# Designing a minibinder against the 3-isopropylmalate dehydratase small subunit

Target sequence: MKIRGRALVYGDKIDTDVIIPAKYLVYTDPALLGQHAMEPLDPEFPKKAKGAVLVAGRAFGMGSSREQAALALKGAGVLAVVAESFARIFFRNAINVGLPVLQAPGIREKVKDGDEVELDVEGGIVRNITTGEVIVGKPLRGLPLEILKAGGLLNYLKNSR

Starting binder sequence: MISMDKAVAILMFNFGPDEPLSEEKAELIKKKLRKAIKAHIKKYGVTYEQAVLDIVENYRKYPDEYLKELQ

Computed backbone of the complex, before any changes:
């Protein structure tokens, strides 16, 4: 599974209230959630997110266990999230809704906002196409990869292969 | 239709620790998960697929409360 897009780079400890503010949790439609993704940190995020790879620091998705955070990023058109590390529940919610996630220590130091990046999720590799640098992350394998390839847990459980 | 083993594997992904488990700890957790799946199906009359979805949804909303139900 290879994913290529323009990097939108953010910092450490971006919690679920930043990813999708609580006042928007009344929405169930990912497209509506996506219009407000990252709003407290970057009001322009929804205009930039389509086709982007979100790059973040440590503990991305910390805070409450709201699945709407992953849905909001997916609904905004984010292709994948690469972070130094993830909050456990956000990582699992992302896989379950079919949003690719890759843990890559060192990513914040090797990707600048606007760089073009390519992810090899199965290999755990991030290639900075703009600079030529390669960052080695944690490969996605086994059941989480199968769920992600199916487009999320619901699709995985409905599909017979 | 998924098997009980597949249902347990999905729940291990969602609830299991990030770190490697000893064979004994892994078997204990799997045993509890099999019990939880069987109890849920008996109570609500649903498939393995639906039981997995229901259990995952409960954990997301009530992580501490859900741990009590697994015991």
């Amino acid at each position: 599974m290879k994913i290529r897009g323009r990097a939108l780079v953010y910092g450490d400890k971006i919690d679920t209230d930043v990813i999708i503010p609580a006042k928007y949790l009344v929405y169930t439609d990912p497209a509506l959630l996506g219009q407000h993704a990252m709003e407290p940190l970057d009001p322009e995020f929804p205009k930039k997110a389509k086709g982007a790879v979100l790059v973040a620091g440590r503990a991305f998705g910390m805070g409450s266990s709201r699945e709407q955070a992953a849905l909001a990023l997916k609904g905004a058109g984010v292709l994948a999230v690469v972070a130094e590390s993830f909050a456990r529940i956000f990582f699992r919610n992302a896989i379950n809704v079919g949003l690719p996630v890759l843990q890559a220590p060192g990513i914040r130091e090797k990707v600048k906002d606007g760089d073009e990046v390519e992810l090899d999720v199965e290999g755990g590799i991030v290639r900075n196409i703009t600079t030529g640098e390669v960052i080695v992350g944690k490969p996605l394998r086994g059941l989480p990869l199968e769920i992600l390839k199916a487009g999320g847990l619901l699709n995985y459980l409905k599909n017979s292969r | 239709m998924i098997s009980m083993d597949k249902a347990v594997a999905i729940l291990m992904f969602n609830f299991g620790p990030d770190e490697p488990l000893s064979e004994e700890k892994a078997e204990l957790i799997k045993k509890k998960l099999r019990k939880a799946i069987k109890a849920h199906i008996k109570k609500y009359g649903v498939t393995y697929e639906q039981a997995v979805l229901d259990i995952v949804e409960n954990y997301r909303k009530y992580p501490d409360e859900y741990l009590k139900e697994l015991q």

All structures and effects on binding described here come from computational prediction, not from laboratory measurement.

## Helix 1 and the adjoining loop

Design 1 makes the change p.Ala9Ser in the starting binder, which serves as the baseline. Ala9, in helix 1, only grazes target Leu143. Predicted binding is unchanged, and the baseline stays. Serine makes the same marginal contact, so this position appears to tolerate a small polar side chain.

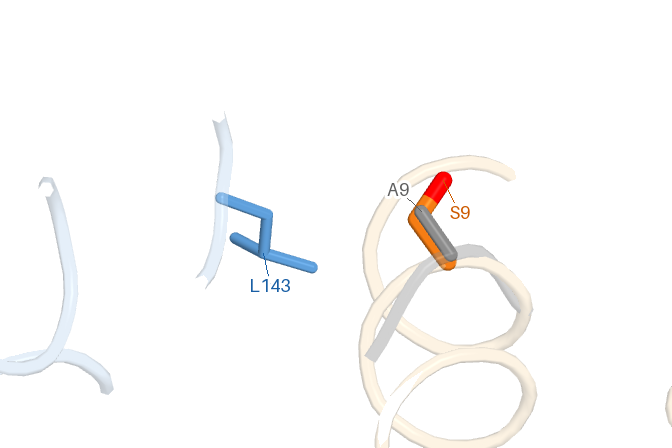
Close-up of p.Ala9Ser beside target Leu143, with the old side chain gray, the new one orange and target residues blue. Here and below, any dashes link polar atoms that lie close in one sampled model; the description keeps to bonds found in a majority of the models.

Design 2 combines p.Gly16Asp and p.Glu49Leu. The backbone of Gly16, in the loop, hydrogen-bonds to target Arg92, while Glu49 in helix 3 rests against target Leu157. The pair is predicted to weaken binding and is dropped. No reliable binding pose emerges, so new contacts cannot be read. The loop may need glycine's conformational freedom, although either change could be responsible.

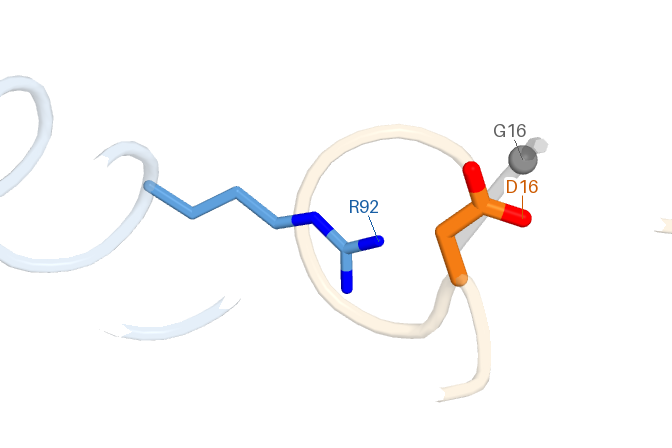
Close-up of p.Gly16Asp with target Arg92.

Design 3 pairs p.Ile10His with p.Gly16Tyr. Ile10 in helix 1 lies against target Leu143, Leu153 and Tyr156, and Gly16 supplies the backbone bond to target Arg92. Predicted binding is greatly reduced, and both changes are discarded. The binder's placement is uncertain. A polar histidine plausibly suits the hydrophobic patch poorly, and tyrosine may crowd the loop, but their effects cannot be separated.

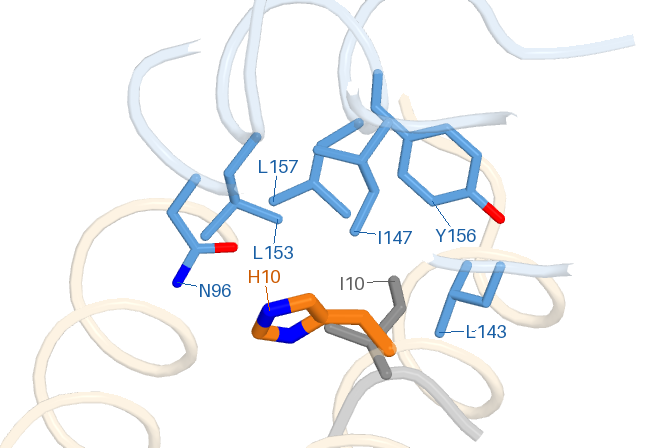
Close-up of p.Ile10His with target residues including Leu143, Leu153 and Tyr156.

## Helices 1 and 3 around target Arg92

Design 4 introduces p.Tyr59Glu and p.Arg60Asn in helix 3. Tyr59 has no consistent target contact, whereas Arg60 makes a backbone hydrogen bond with target Ser65 and a salt bridge with target Glu67. Predicted binding stays about level, so the baseline stands.

Glu59 makes no steady contact either. Asn60 keeps the Ser65 bond and trades the salt bridge for a hydrogen bond to target Arg92. Binder Phe15 now packs against that arginine, while binder Phe13 and Gly16 lose their backbone bonds to it. The gains and losses may roughly cancel.

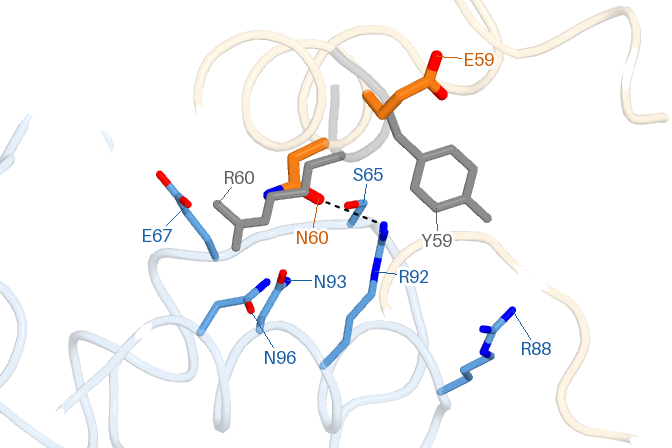
Close-up of p.Arg60Asn and p.Tyr59Glu with target residues including Ser65, Glu67 and Arg92.

Design 5 carries p.Phe13Asn and p.Pro17Leu. Phe13 in helix 1 packs against target Arg92, Ile95, Pro144 and Ile147, and also forms a backbone hydrogen bond with Arg92. Pro17, in the loop, just brushes the same arginine. Together the changes are predicted to weaken binding sharply, and neither is kept. The model finds no convincing pose. Losing a large nonpolar ring is a likely cause, though removing proline may also loosen the loop.

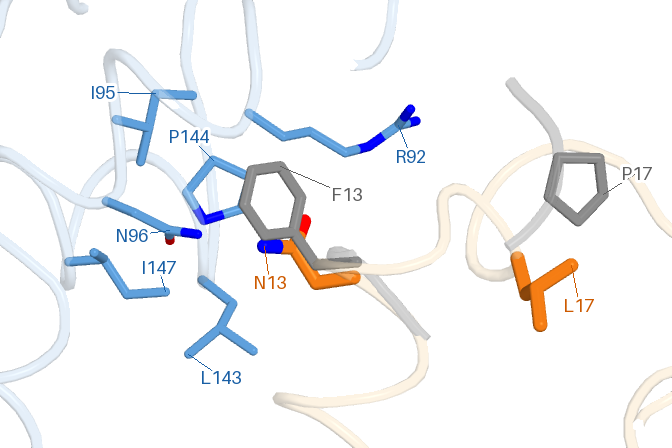
Close-up of p.Phe13Asn and p.Pro17Leu with target residues including Arg92, Ile95, Pro144 and Ile147.

Design 6 joins p.Ala9Gly with p.Asn14Val in helix 1. Ala9 lightly touches target Leu143, and Asn14 hydrogen-bonds to target Asn96 and, through a backbone bond, to Arg92. Predicted binding is reduced, leaving the baseline in place. The complex is too uncertain to inspect. Valine has no polar side-chain group to offer Asn96, and glycine tends to destabilize helices, so both may contribute.

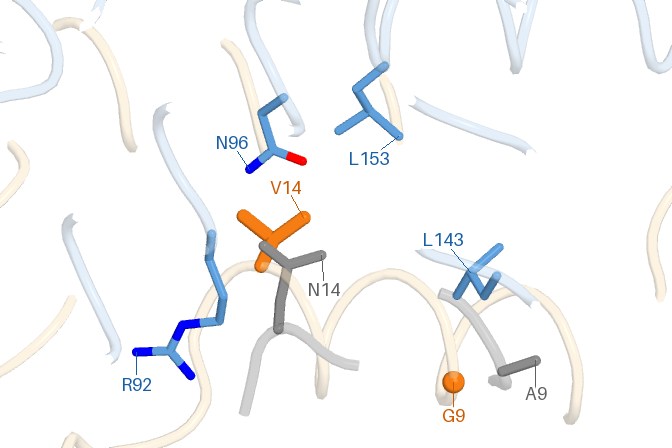
Close-up of p.Asn14Val and p.Ala9Gly with target Arg92, Asn96, Leu143 and Leu153.

Design 7 makes the single change p.Lys61Arg, at a helix 3 position with no lasting target contact. The predicted effect on binding is negligible, and lysine is retained. Arginine also stays clear of the target, and exchanging one positive side chain for another probably alters little here.

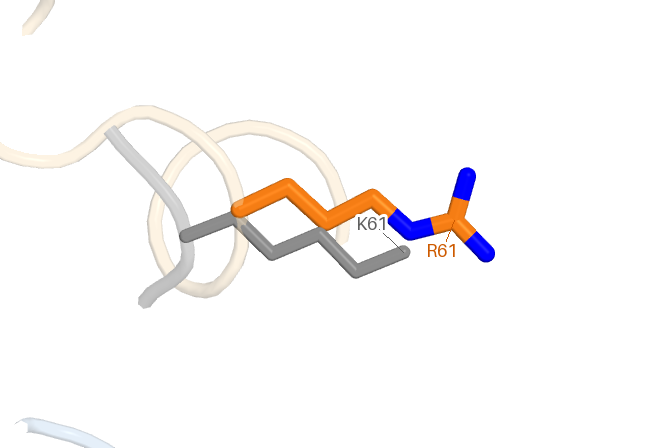
Close-up of p.Lys61Arg, with no target residue near enough to draw.

Design 8 applies p.Phe13Arg alone, replacing the ring that lies against target Arg92, Ile95, Pro144 and Ile147. Predicted binding is severely reduced, so phenylalanine stays. No trustworthy pose remains, and this time the loss belongs to one position. Arginine would bring positive charge onto a largely nonpolar surface beside target Arg92. Together with the asparagine variant, this suggests that the site needs hydrophobic bulk.

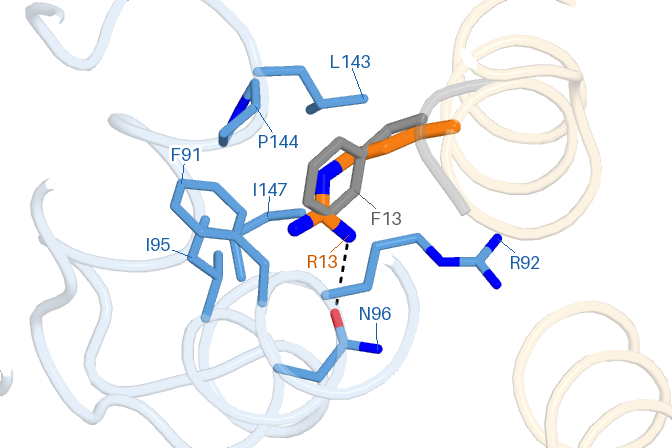
Close-up of p.Phe13Arg with target residues including Arg92, Ile95, Pro144 and Ile147.

Design 9 introduces p.Phe15Ile at the end of helix 1, where Phe15 only skims target Arg92. The change is predicted to strengthen binding, and this design becomes the baseline. Ile15 touches the arginine just as lightly, and binder Val56 loses its packing against target Leu153. These contacts do not explain the gain, which might come from packing within the binder.

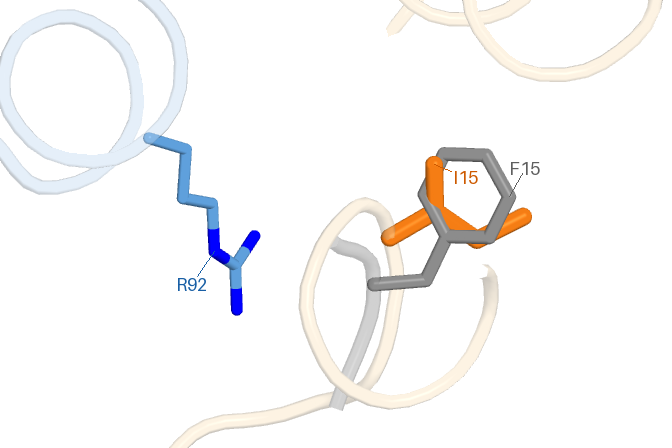
Close-up of p.Phe15Ile with target Arg92.

Design 10 combines p.Asn14Gly and p.Ile15Gln. Asn14 holds hydrogen bonds to target Arg92 and Asn96, while Ile15 has only slight contact with Arg92. Predicted binding is much reduced, and the baseline keeps both residues. The model cannot place the binder with confidence. Like valine, glycine lacks a side chain that can bond to Asn96, although a polar residue at position 15 could also disturb the fold.

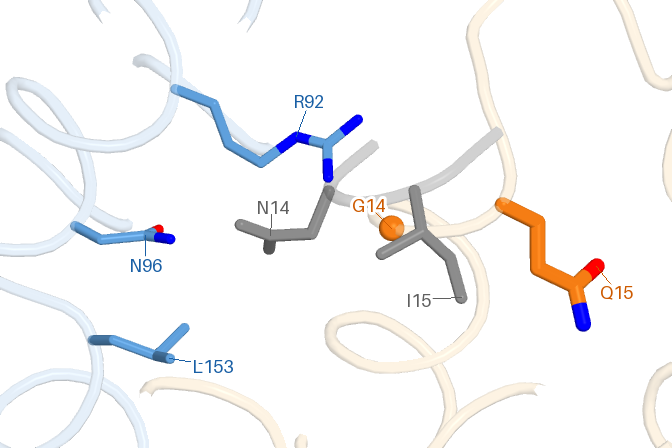
Close-up of p.Asn14Gly and p.Ile15Gln with target Arg92, Asn96 and Leu153.

## The loop and helices 2 to 4

Design 11 brings together p.Tyr48Arg in helix 3 and p.Leu67Glu in helix 4. Neither original residue contacts the target consistently. Predicted binding is improved, and both changes enter the baseline. Neither Arg48 nor binder Glu67 makes a steady target contact in this model, so the contacts offer no explanation and neither change can take the credit alone.

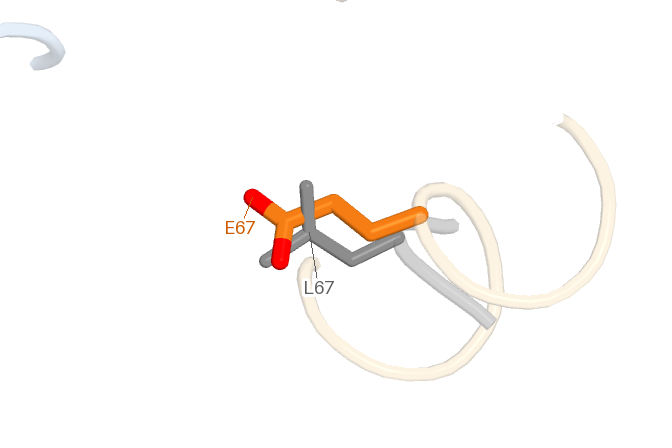
Close-up of p.Leu67Glu, with no target residue near enough to draw.

Design 12 reverses a charge in the loop with p.Asp18Lys. In the current baseline, Asp18 packs against target Arg88 and forms a salt bridge with it. The reversal is predicted to weaken binding and is not adopted. Lys18 scarcely reaches Arg88, and binder Tyr59 loses the packing it has by now acquired against target Ile89. The likely cause is that attraction to the arginine gives way to repulsion.

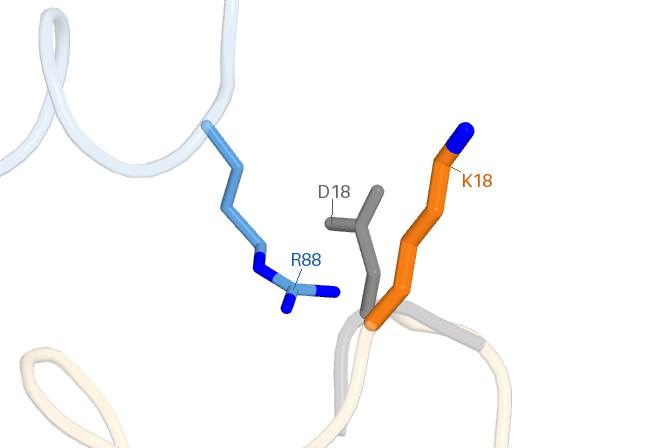
Close-up of p.Asp18Lys with target Arg88.

Design 13 makes the change p.Ala36Met in helix 2, where alanine has no steady target contact. Predicted binding is improved, making this the new baseline. Met36 does not engage the target either, but contacts appear elsewhere. Binder Asp18 forms a salt bridge with target Arg92, binder Tyr59 hydrogen-bonds to the same arginine, and binder Glu67 forms a salt bridge with target Arg88. The larger side chain may adjust the binder's internal packing and so bring these groups into position.

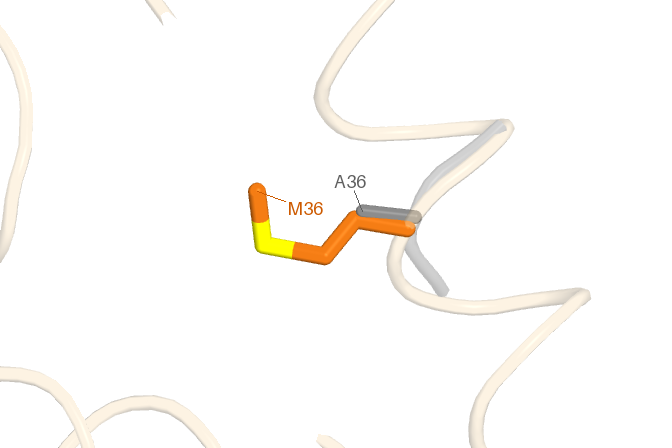
Close-up of p.Ala36Met, with no target residue near enough to draw.

Design 14 applies p.Glu67Met to the helix 4 glutamate that now pairs with target Arg88. Predicted binding is reduced, so glutamate remains. Met67 makes no steady target contact, and the salt bridge between binder Asp18 and target Arg92 also disappears. In this baseline, an acidic side chain at position 67 seems to help secure the binder against the two arginines.

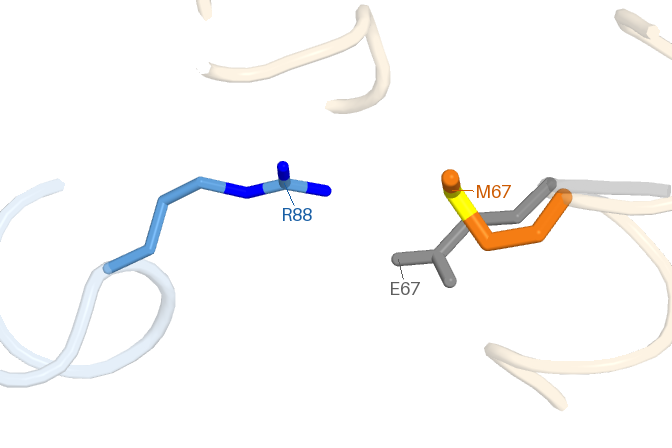
Close-up of p.Glu67Met with target Arg88.

Design 15 couples p.Pro17Val with p.Glu67Asp. Pro17 grazes target Arg92, and binder Glu67 forms the salt bridge with target Arg88. The combination is predicted to weaken binding and is set aside. Val17 still grazes Arg92 and Asp67 keeps the bridge, but binder Asp18 and Tyr59 both lose their bonds to Arg92. Either the shorter acid or a loop without proline could shift the geometry, so preserving the charge does not guarantee the surrounding contacts.

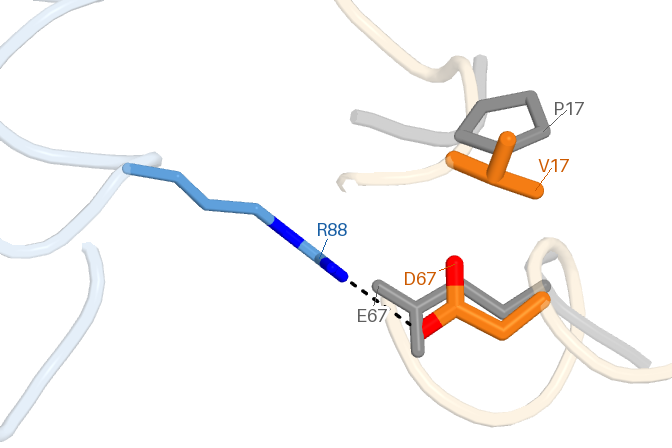
Close-up of p.Glu67Asp and p.Pro17Val with target Arg88.

Design 16 introduces p.Leu53Val and p.Arg60Leu in helix 3. Leu53 rests on target Leu153 and Leu157. Arg60 packs against and forms a salt bridge with target Glu67, and hydrogen-bonds to target Asn93 and Ser65. Predicted binding is essentially unchanged, and the baseline holds.

Val53 packs against target Leu154 instead, and Leu60 keeps only the backbone bond to Ser65. The bridge between binder Asp18 and target Arg92 is lost, but so is a close approach of like charges between binder Glu57 and target Glu67. Relief of that repulsion may offset the losses. As in design 4, arginine appears dispensable at position 60.

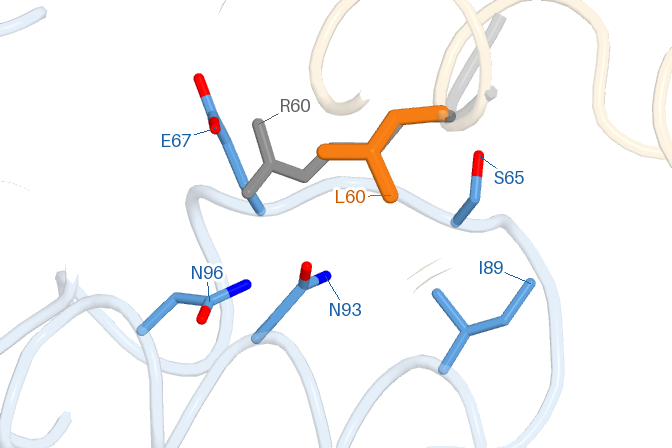
Close-up of p.Arg60Leu with target residues including Ser65, Glu67 and Asn93.

Design 17 combines p.Gly16Asp and p.Pro63Phe. Gly16 makes its backbone bond to target Arg92, and Pro63 in helix 4 lightly touches target Ile89. Predicted binding is drastically reduced, and both changes are rejected. No dependable pose is found. Every design that replaces Gly16 loses ground, which suggests a need for glycine, but each carries a second change. Here the bulky phenylalanine could also disrupt helix 4.

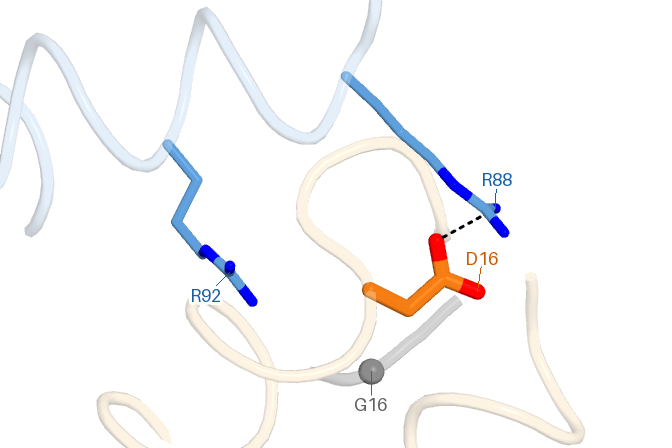
Close-up of p.Gly16Asp with target Arg88 and Arg92.

## The resulting complex

The best binder is design 13, which carries p.Phe15Ile, p.Ala36Met, p.Tyr48Arg and p.Leu67Glu. Its predicted binding is greatly improved over the start, and its interface is modelled with confidence.

Final binder sequence: MISMDKAVAILMFNIGPDEPLSEEKAELIKKKLRKMIKAHIKKYGVTREQAVLDIVENYRKYPDEYEKELQ

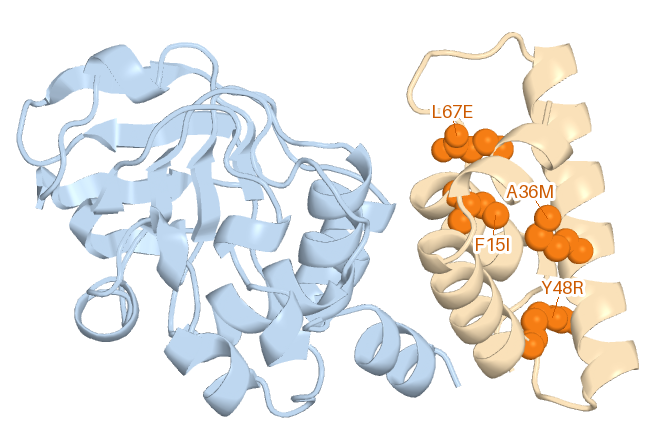
The whole final complex, with the target pale blue, the binder pale orange and side chains that differ from the start shown as orange spheres.

## What the target wants from a binder

The predictions favor nonpolar side chains against the target's hydrophobic surface. The clearest case is binder Phe13, whose ring covers target Ile95, Pro144 and part of Arg92. Binder Ile10 and Leu53 extend this packing across target Leu143, Leu153, Tyr156 and Leu157, though neither is changed alone.

Around target Arg88 and Arg92, the models favor acidic partners, namely binder Asp18 and Glu67, supported by a hydrogen bond from binder Tyr59. Paired changes also point, less firmly, to keeping binder Asn14 for its bond to target Asn96, and Gly16 and Pro17 for the shape of the loop. Binder positions 9, 60 and 61 tolerate some variation. Residues with little or no target contact still matter, as the predicted gains from Ile15 and Met36 show.

The predictions argue against polar or charged residues at binder position 13, a positive charge at 18 and loss of the acid at 67. More tentatively, they discourage histidine at 10 and any side chain at 16.